Shaping a nanobody against a bacterial thioesterase

A site that sets exposed hydrophobic side chains beside a polar loop poses two chemical problems at once. A binder must cover the greasy surface closely, and it must replace the hydrogen bonds that polar groups give up when water leaves. The target here, a bacterial thioesterase superfamily protein, presented such a site. All structures and binding outcomes were computed from models of the complex, and none was measured.

Target sequence: MFVKSATLGSLQSFGTNTIAGHIGIEFTEIGTDYISARMPVDKRTHQPFGILHGGASVVLAETLGSIASFLCIPENENKHAVGLEINANHLRPVKEGYVHGTVRPIHVGRTTHIWDIRITNEENKLVCISRLTVAIVNADR

Starting nanobody: QLQLVESGGGLVQAGGSMRLSCAASRNIDGYSVGWHRQAPGKQRELVAKIAKEFIYYADSVKGRFTISRDNTKNTVYLQMNSLKVEDTAVYYCAASPIFGYESYWGQGTQVTVSS

Predicted starting complex, target first:
């Protein structure tokens, strides 16, 4: 349940001079309770044998979930979203093109957010499943 | 470590304008930067905050105050128009990483609005 209003451009600005921007993550859709993005599978995200690095998938998942948490924090609250734990299962190799990630809520509480991230190839086959736990902390204790 | 230095405070007549500046010691693009104020005997309150393109104003200042950022100068401004006596307070600049724990605070600058 997002309470901040955002555009694809505003989400993309989070990637400027960061790992997300450097590896080519692009936001593609904003729903009321989900965000989608794509990530290229090329030399920026390859592992040594020329298929998508599992860690790059985790960067995509972390990025989606952290921004989703940020959008859930009311504008009048001085709080931050901090990644606490992420896990991932890598289910299918990808050698080129793009992967597509979508983040959806599992739990959006006062102090803890839990996100489900599904990453698929261009045939809509599951490449990675991930769960991100985000702590919501006060900015000015 | 991020250092924040406020400037621009002082004495102003009701209805007047004043601009506060918060100069940061390094790049603040990944930070949420806000102005807080504390009047005598009151709790400190968030007045305005900017994080990337996301801007917040407290209801008490909306329409009168404008927060902005100049990334080339690592500086955040608070333009305060139509000032009221109840705006009298010490104004603090605070910054925190948008995705992080540490908060950094300036020393504060006094704003006094006289009737």
């Amino acid at each position: 349940m997002f309470v901040k209003s955002a555009t694809l451009g505003s989400l993309q600005s989070f990637g400027t001079n960061t790992i997300a921007g450097h590896i080519g993550i692009e936001f593609t859709e904003i729903g009321t309770d989900y965000i989608s993005a794509r990530m290229p599978v090329d030399k920026r995200t390859h592992q040594p044998f020329g298929i998508l690095h599992g860690g790059a998938s985790v960067v995509l998942a972390e990025t989606l979930g952290s921004i989703a948490s940020f959008l859930c924090i009311p504008e009048n609250e001085n709080k931050h979203a901090v990644g606490l734990e992420i896990n991932a299962n890598h289910l299918r190799p990808v050698k080129e093109g793009y992967v597509h990630g979508t983040v959806r809520p599992i739990h959006v509480g006062r102090t803890t957010h839990i996100w489900d991230i599904r990453i698929t190839n261009e045939e809509n086959k599951l490449v990675c499943i991930s769960r991100l736990t985000v702590a919501i902390v006060n900015a000015d204790r | 470590q991020l250092q924040l230095v406020e400037s621009g405070g002082g004495l102003v007549q009701a209805g007047g304008s004043m601009r506060l500046s918060c100069a940061a010691s390094r790049n603040i693009d990944g930070y949420s930067v806000g102005w807080h104020r504390q009047a005598p005997g009151k709790q400190r309150e968030l007045v305005a905050k900017i994080a990337k393109e996301f801007i917040y104003y407290a209801d008490s200042v909306k329409g009168r105050f404008t927060i902005s950022r100049d990334n080339t100068k690592n500086t955040v401004y608070l333009q305060m128009n139509s000032l009221k006596v109840e705006d009298t307070a010490v104004y603090y600049c605070a910054a925190s990483p948008i995705f992080g724990y540490e908060s950094y605070w300036g020393q504060g600058t006094q704003v006094t609005v006289s009737s």

Residues are numbered sequentially along each chain, not by an antibody scheme. In the starting model, the binder's Phe54 in CDR2 and Ile98 and Phe99 in CDR3 covered a helical patch around target Phe14 and Phe70. CDR2 also reached the target loop containing Glu75 and Glu77, while CDR3 ran beside the strand bearing His80. Each variant was made from, and compared with, the best design so far, called the working design.

Pro97Phe, in CDR3, was predicted to weaken binding greatly. The proline's backbone had formed a hydrogen bond with target His80, and with phenylalanine the nanobody could no longer be placed reliably. A bulky ring may not fit this part of the loop.

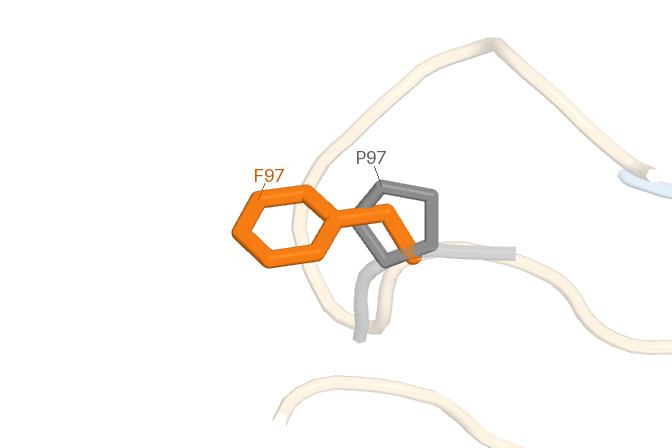
Pro97Phe, with the old side chain gray and the new one orange; target residues, blue in other close-ups, are too distant to appear. The close-ups each come from a single predicted structure, whose polar contacts are dashed; a bond that most other predictions lack is treated as absent in the text.

Lys49Tyr/Ser103Trp scored far below the working design. Both original residues had hydrogen-bonded to target backbone, Lys49 in CDR2 at Glu77 and Ser103 in CDR3 at Ala139. Large aromatic groups would probably struggle to reproduce those bonds, but the modelled complex was too uncertain to show which substitution mattered more.

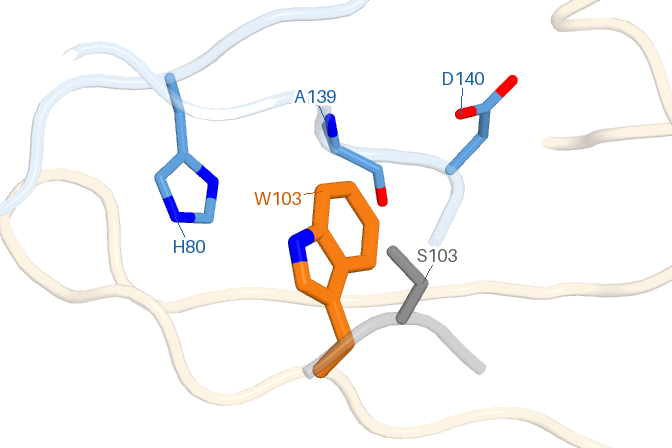
Ser103Trp, shown with target His80, Ala139 and Asp140.

For Tyr56Thr/Phe99Ile, the predicted effect was strongly negative. Tyr56 in CDR2 had rested against target Glu75 and Asn76, and Phe99 had nestled among target Phe14, Ser66, Ile67, Phe70 and Ala81. No dependable arrangement emerged. Shorter, branched side chains plausibly failed to cover what one or both rings had covered.

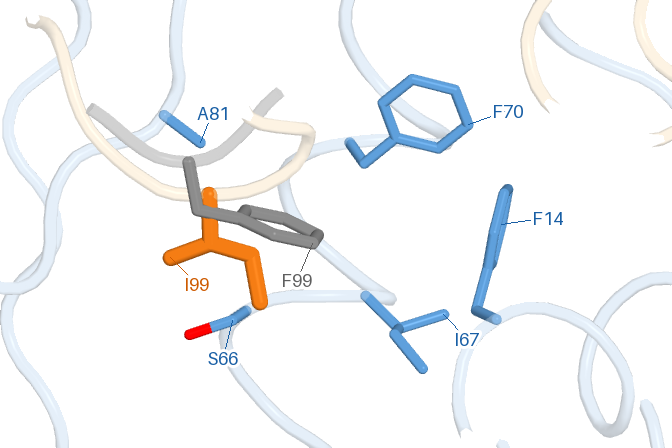
Phe99Ile among target Phe14, Ser66, Ile67, Phe70 and Ala81.

With Lys52Arg/Tyr101Arg, predicted affinity decreased. Lys52 in CDR2 had bonded to the backbone of target Ser13 and leaned on Phe14, while Tyr101 in CDR3 had covered target Val82 and Val137. The first substitution kept a positive charge, and the second brought one to a hydrophobic surface. Where the arginines settled was unclear, leaving the cause unresolved.

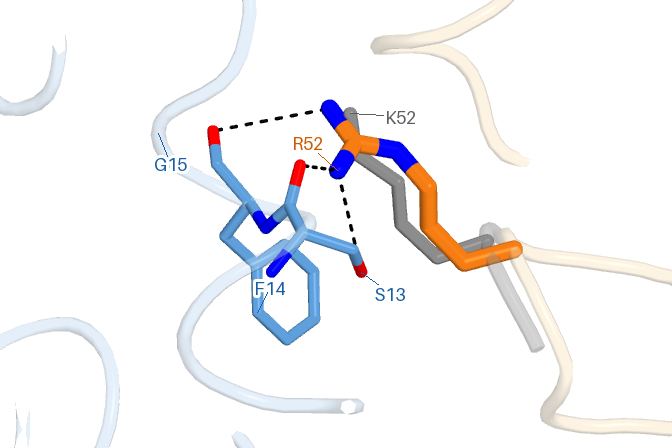
Lys52Arg beside target Ser13, Phe14 and Gly15.

The variant Phe54Leu/Tyr101Asn was predicted to bind much worse. Phe54 had spanned target Lys4, Ala6, Ser10, Phe14, Phe70 and Leu71. Leucine is also hydrophobic but lacks that broad, flat face, and asparagine offers little to the valines that Tyr101 had covered. Either loss could explain why no convincing complex formed.

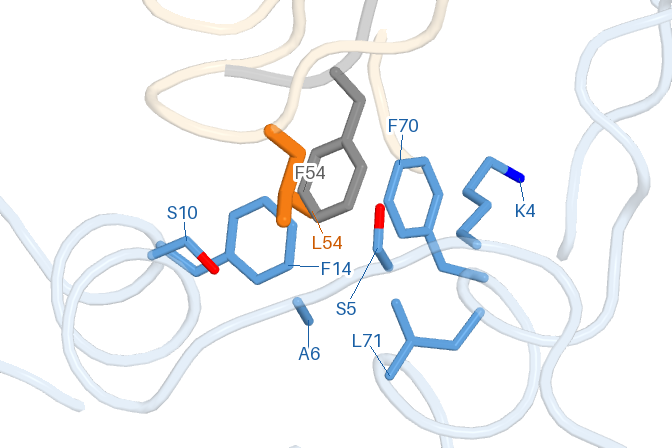
Phe54Leu with nearby target residues, including Lys4, Phe14, Phe70 and Leu71.

Lys49Leu/Gly100Tyr brought a steep decrease in predicted affinity. Leucine's side chain cannot donate the hydrogen bond that Lys49 had made to the backbone of target Glu77. Gly100 in CDR3 had only grazed target His80, Ala81, Val82 and Val137. Without a trustworthy placement, it remained unknown whether tyrosine fitted there.

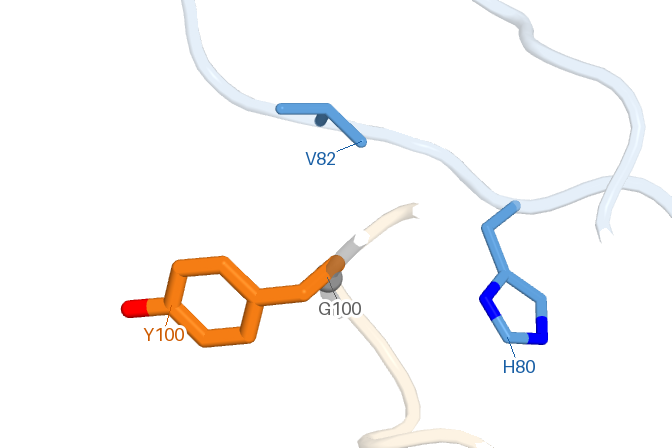
Gly100Tyr next to target His80 and Val82.

Lys52Trp/Tyr101Arg was predicted to strengthen binding and became the working design. Trp52 gave up the bond to target Ser13 but lay across both Phe14 and Phe70, and Arg101 stayed against target Val137. Elsewhere, the binder's Glu53 gained a hydrogen bond to Ser10, Phe54 reached Ser5, and framework Trp105 met Arg141. Phe54 left target Leu71, and Ile98 and Phe99 left Phe14.

This variant differed from Lys52Arg/Tyr101Arg only at position 52, so tryptophan was favored over arginine there, probably because its indole suits the target's aromatic rings. Whether Arg101 itself helped was not isolated.

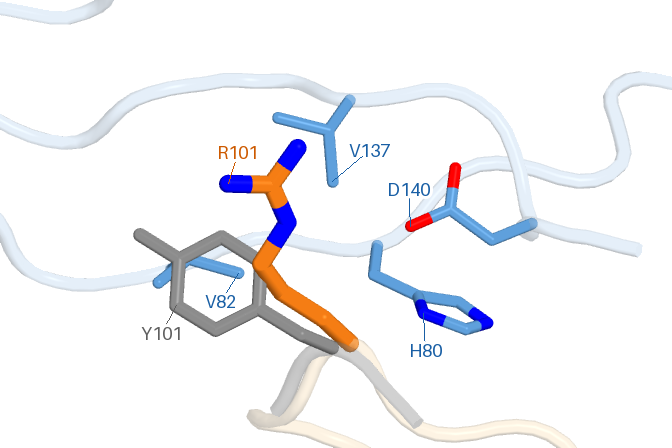
Tyr101Arg with target His80, Val82, Val137 and Asp140.

On this background, Tyr56Gln/Arg101His scored far below the working design. It removed the ring lying along target Glu75 and Asn76, together with the long side chain touching Val137. Glutamine keeps polarity but not a flat surface, which may have mattered, although the model gave no reliable new contacts.

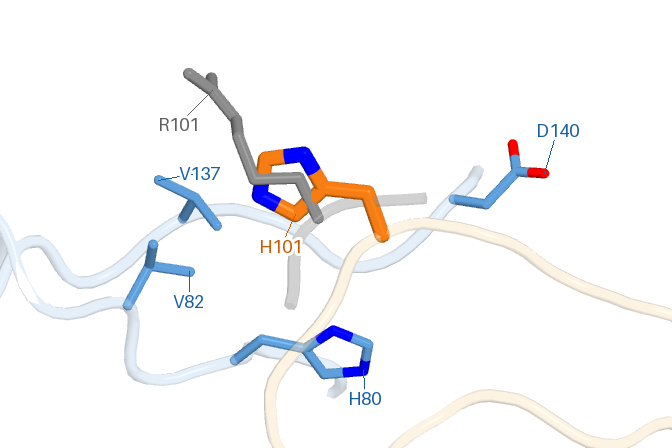
Arg101His near target His80, Val82, Val137 and Asp140.

Ile98Tyr alone had a large negative predicted effect. Ile98 had pressed against target Phe70, and with tyrosine the complex became ill-defined. An aromatic patch does not welcome a ring from every direction: with Trp52 already on Phe70, there may have been no room for a longer side chain with a polar tip.

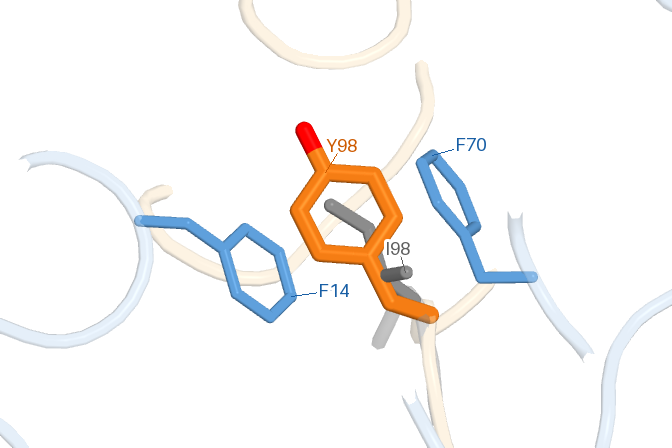
Ile98Tyr facing target Phe14 and Phe70.

Tyr56Ser/Ile98Lys was predicted to bind far worse. Serine offers much less surface to target Glu75 and Asn76, and lysine put a charge where isoleucine had met Phe70. Both are plausible costs, but they could not be separated, and the nanobody found no clear position.

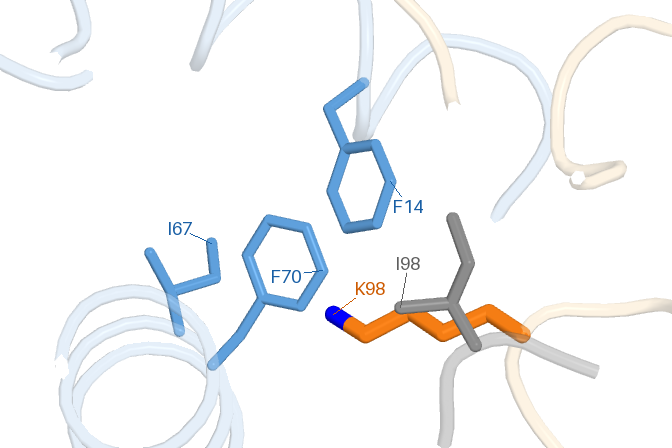
Ile98Lys with target Phe14, Ile67 and Phe70.

With Ile28Thr/Pro97Ala, predicted affinity increased, and both substitutions were carried forward. Position 28, in CDR1, had no consistent target contact before or after. Pro97 had by now lost its steady hold on target His80, and Ala97 restored that backbone hydrogen bond. The binder's Ile98 also gained a main-chain bond with the backbone of Ala81, and Ser103 bonded to His80. In exchange, Ser103 lost a bond to the Asp140 backbone and Arg101 left Val137.

Removing proline's ring may have let CDR3 align better with the target strand, though a contribution from Thr28 cannot be excluded.

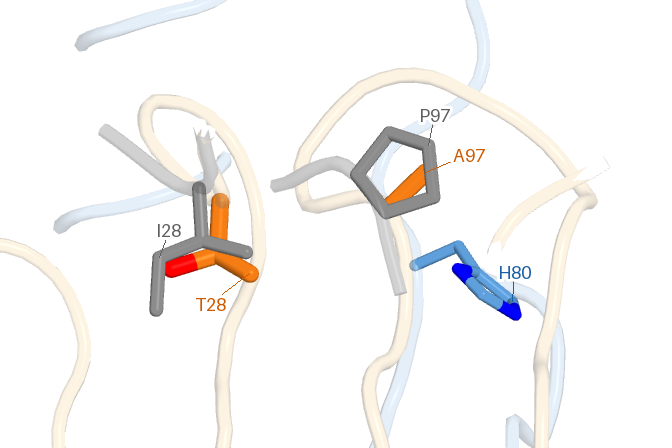
Pro97Ala and Ile28Thr, with target His80.

Phe99Ala/Gly100Ser was predicted to weaken binding severely. Phe99 had been lodged against target Ser66, Ile67, Phe70 and Ala81, and the Gly100 backbone had by then formed a bond to His80. The variant could not be positioned with confidence. Cutting a ring down to a methyl group probably left a gap, but the serine was never tested alone.

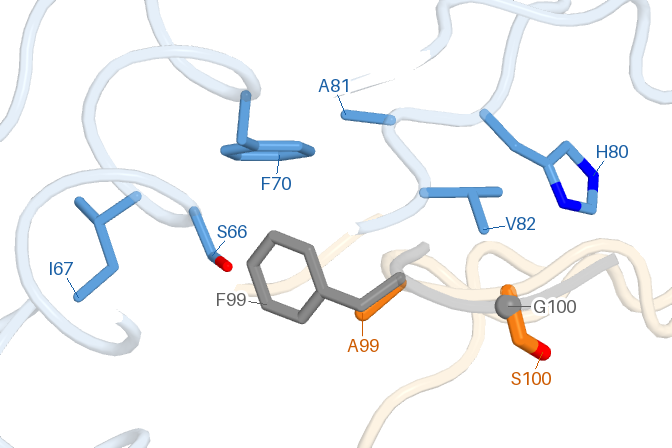
Phe99Ala and Gly100Ser amid target Ser66, Ile67, Phe70, His80, Ala81 and Val82.

Gly100Lys scored above the working design and replaced it. Lys100 kept the backbone bond to target His80, with no new contact for its side chain. Nearby, the binder's Ser96 gained a hydrogen bond to Asn78 and Arg101 shifted from Val82 to Val137, while Ala51 eased away from Phe70 and Phe99 from Ile67. Glycine was therefore not required. The contacts do not fully explain the gain, which may reflect a subtly altered loop shape.

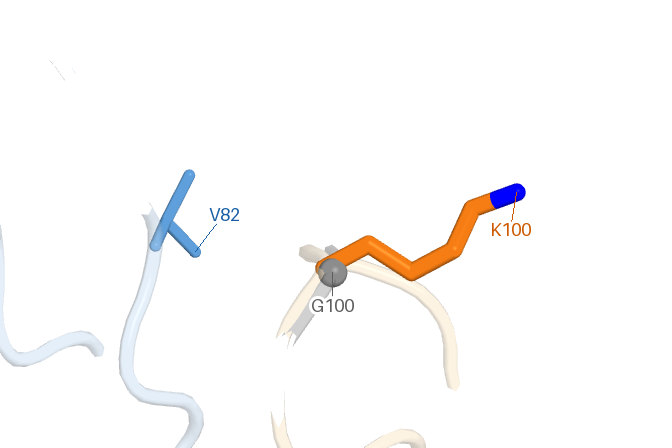
Gly100Lys beside target Val82.

The predicted effect of Lys49Arg/Ala51Gly, both in CDR2, was sharply negative. Lys49 had been bonding to the backbone of target Glu75 and Glu77, whereas Ala51 only brushed Phe70. Conserving the charge did not preserve a well-defined complex. Arginine's broader head may have fitted the target loop poorly, or glycine may have loosened CDR2.

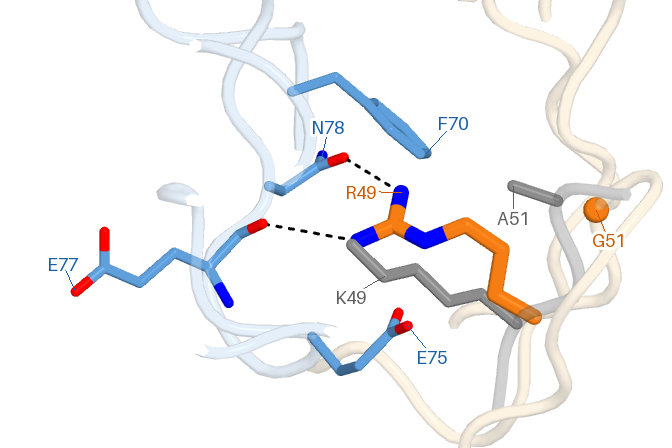
Lys49Arg and Ala51Gly with target Phe70, Glu75, Glu77 and Asn78.

Phe54Tyr/Ser103Arg was predicted to bind worse. Tyr54 kept most of the phenylalanine's contacts, exchanged target Ala6 for Glu75, and bonded to the Ser5 backbone. Arg103 kept the bond to target Ala139 and formed a salt bridge with Asp140, but lost the bond to His80. The binder's Glu53 and Ser96 also lost their bonds to Ser10 and Asn78. The new polar contacts apparently did not repay what was disturbed.

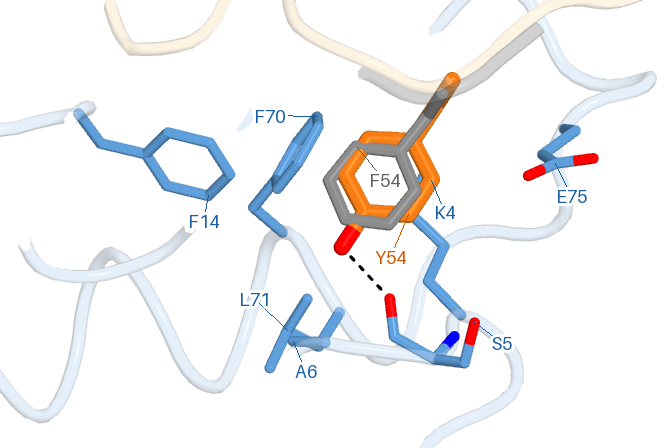
Phe54Tyr with surrounding target residues, including Ser5, Ala6, Phe14, Phe70 and Glu75.

With Ala51Arg/Ala97Lys, predicted affinity decreased greatly. Ala51 had sat at the edge of target Phe70, and the Ala97 backbone had bonded to His80. Long, charged side chains may have crowded either position, although the uncertain model could not confirm this.

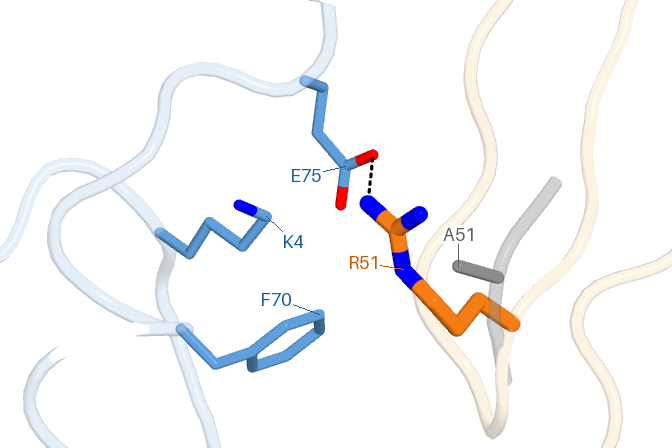
Ala51Arg near target Lys4, Phe70 and Glu75.

The best design overall carried Ile28Thr/Lys52Trp/Pro97Ala/Gly100Lys/Tyr101Arg. It was predicted to bind far better than the starting nanobody, and its interface was modelled with confidence.

Final nanobody: QLQLVESGGGLVQAGGSMRLSCAASRNTDGYSVGWHRQAPGKQRELVAKIAWEFIYYADSVKGRFTISRDNTKNTVYLQMNSLKVEDTAVYYCAASAIFKRESYWGQGTQVTVSS

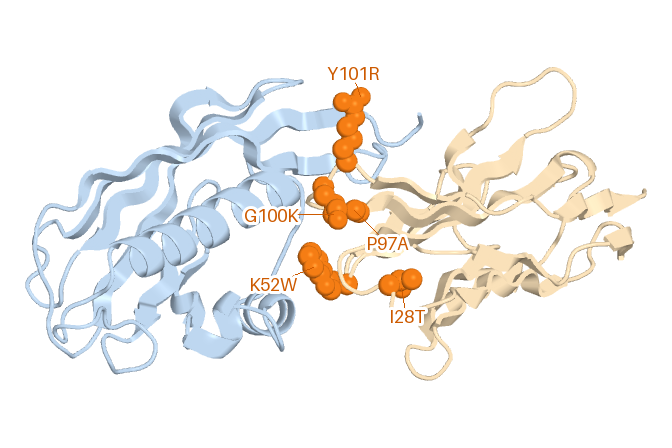
The whole final complex, with the target pale blue, the binder pale orange and side chains that differ from the start as orange spheres.

Against this target, the predictions favored a hydrophobic cover for Phe14 and Phe70, built from the binder's aromatic Trp52, Phe54 and Phe99 and aliphatic Ile98. Around it they favored well-placed polar partners: binder Lys49 for the backbone of Glu75 and Glu77, Glu53 for Ser10, Ser96 for Asn78, and a small Ser103 for His80 and Ala139, with Tyr56 lying along Glu75 and Asn76. Beside target His80 and Ala81, they favored backbone hydrogen bonds from a CDR3 with a small alanine at 97 and lysine at 100, while Arg101 rested on His80 and Val137.

The clearest things to avoid were phenylalanine at binder position 97 and tyrosine at 98, each tested alone. On the less direct evidence of paired substitutions, the predictions also disfavored removing the rings at 54, 56 or 99, replacing Lys49, enlarging Ser103, or placing a positive charge at 51, 97 or 98.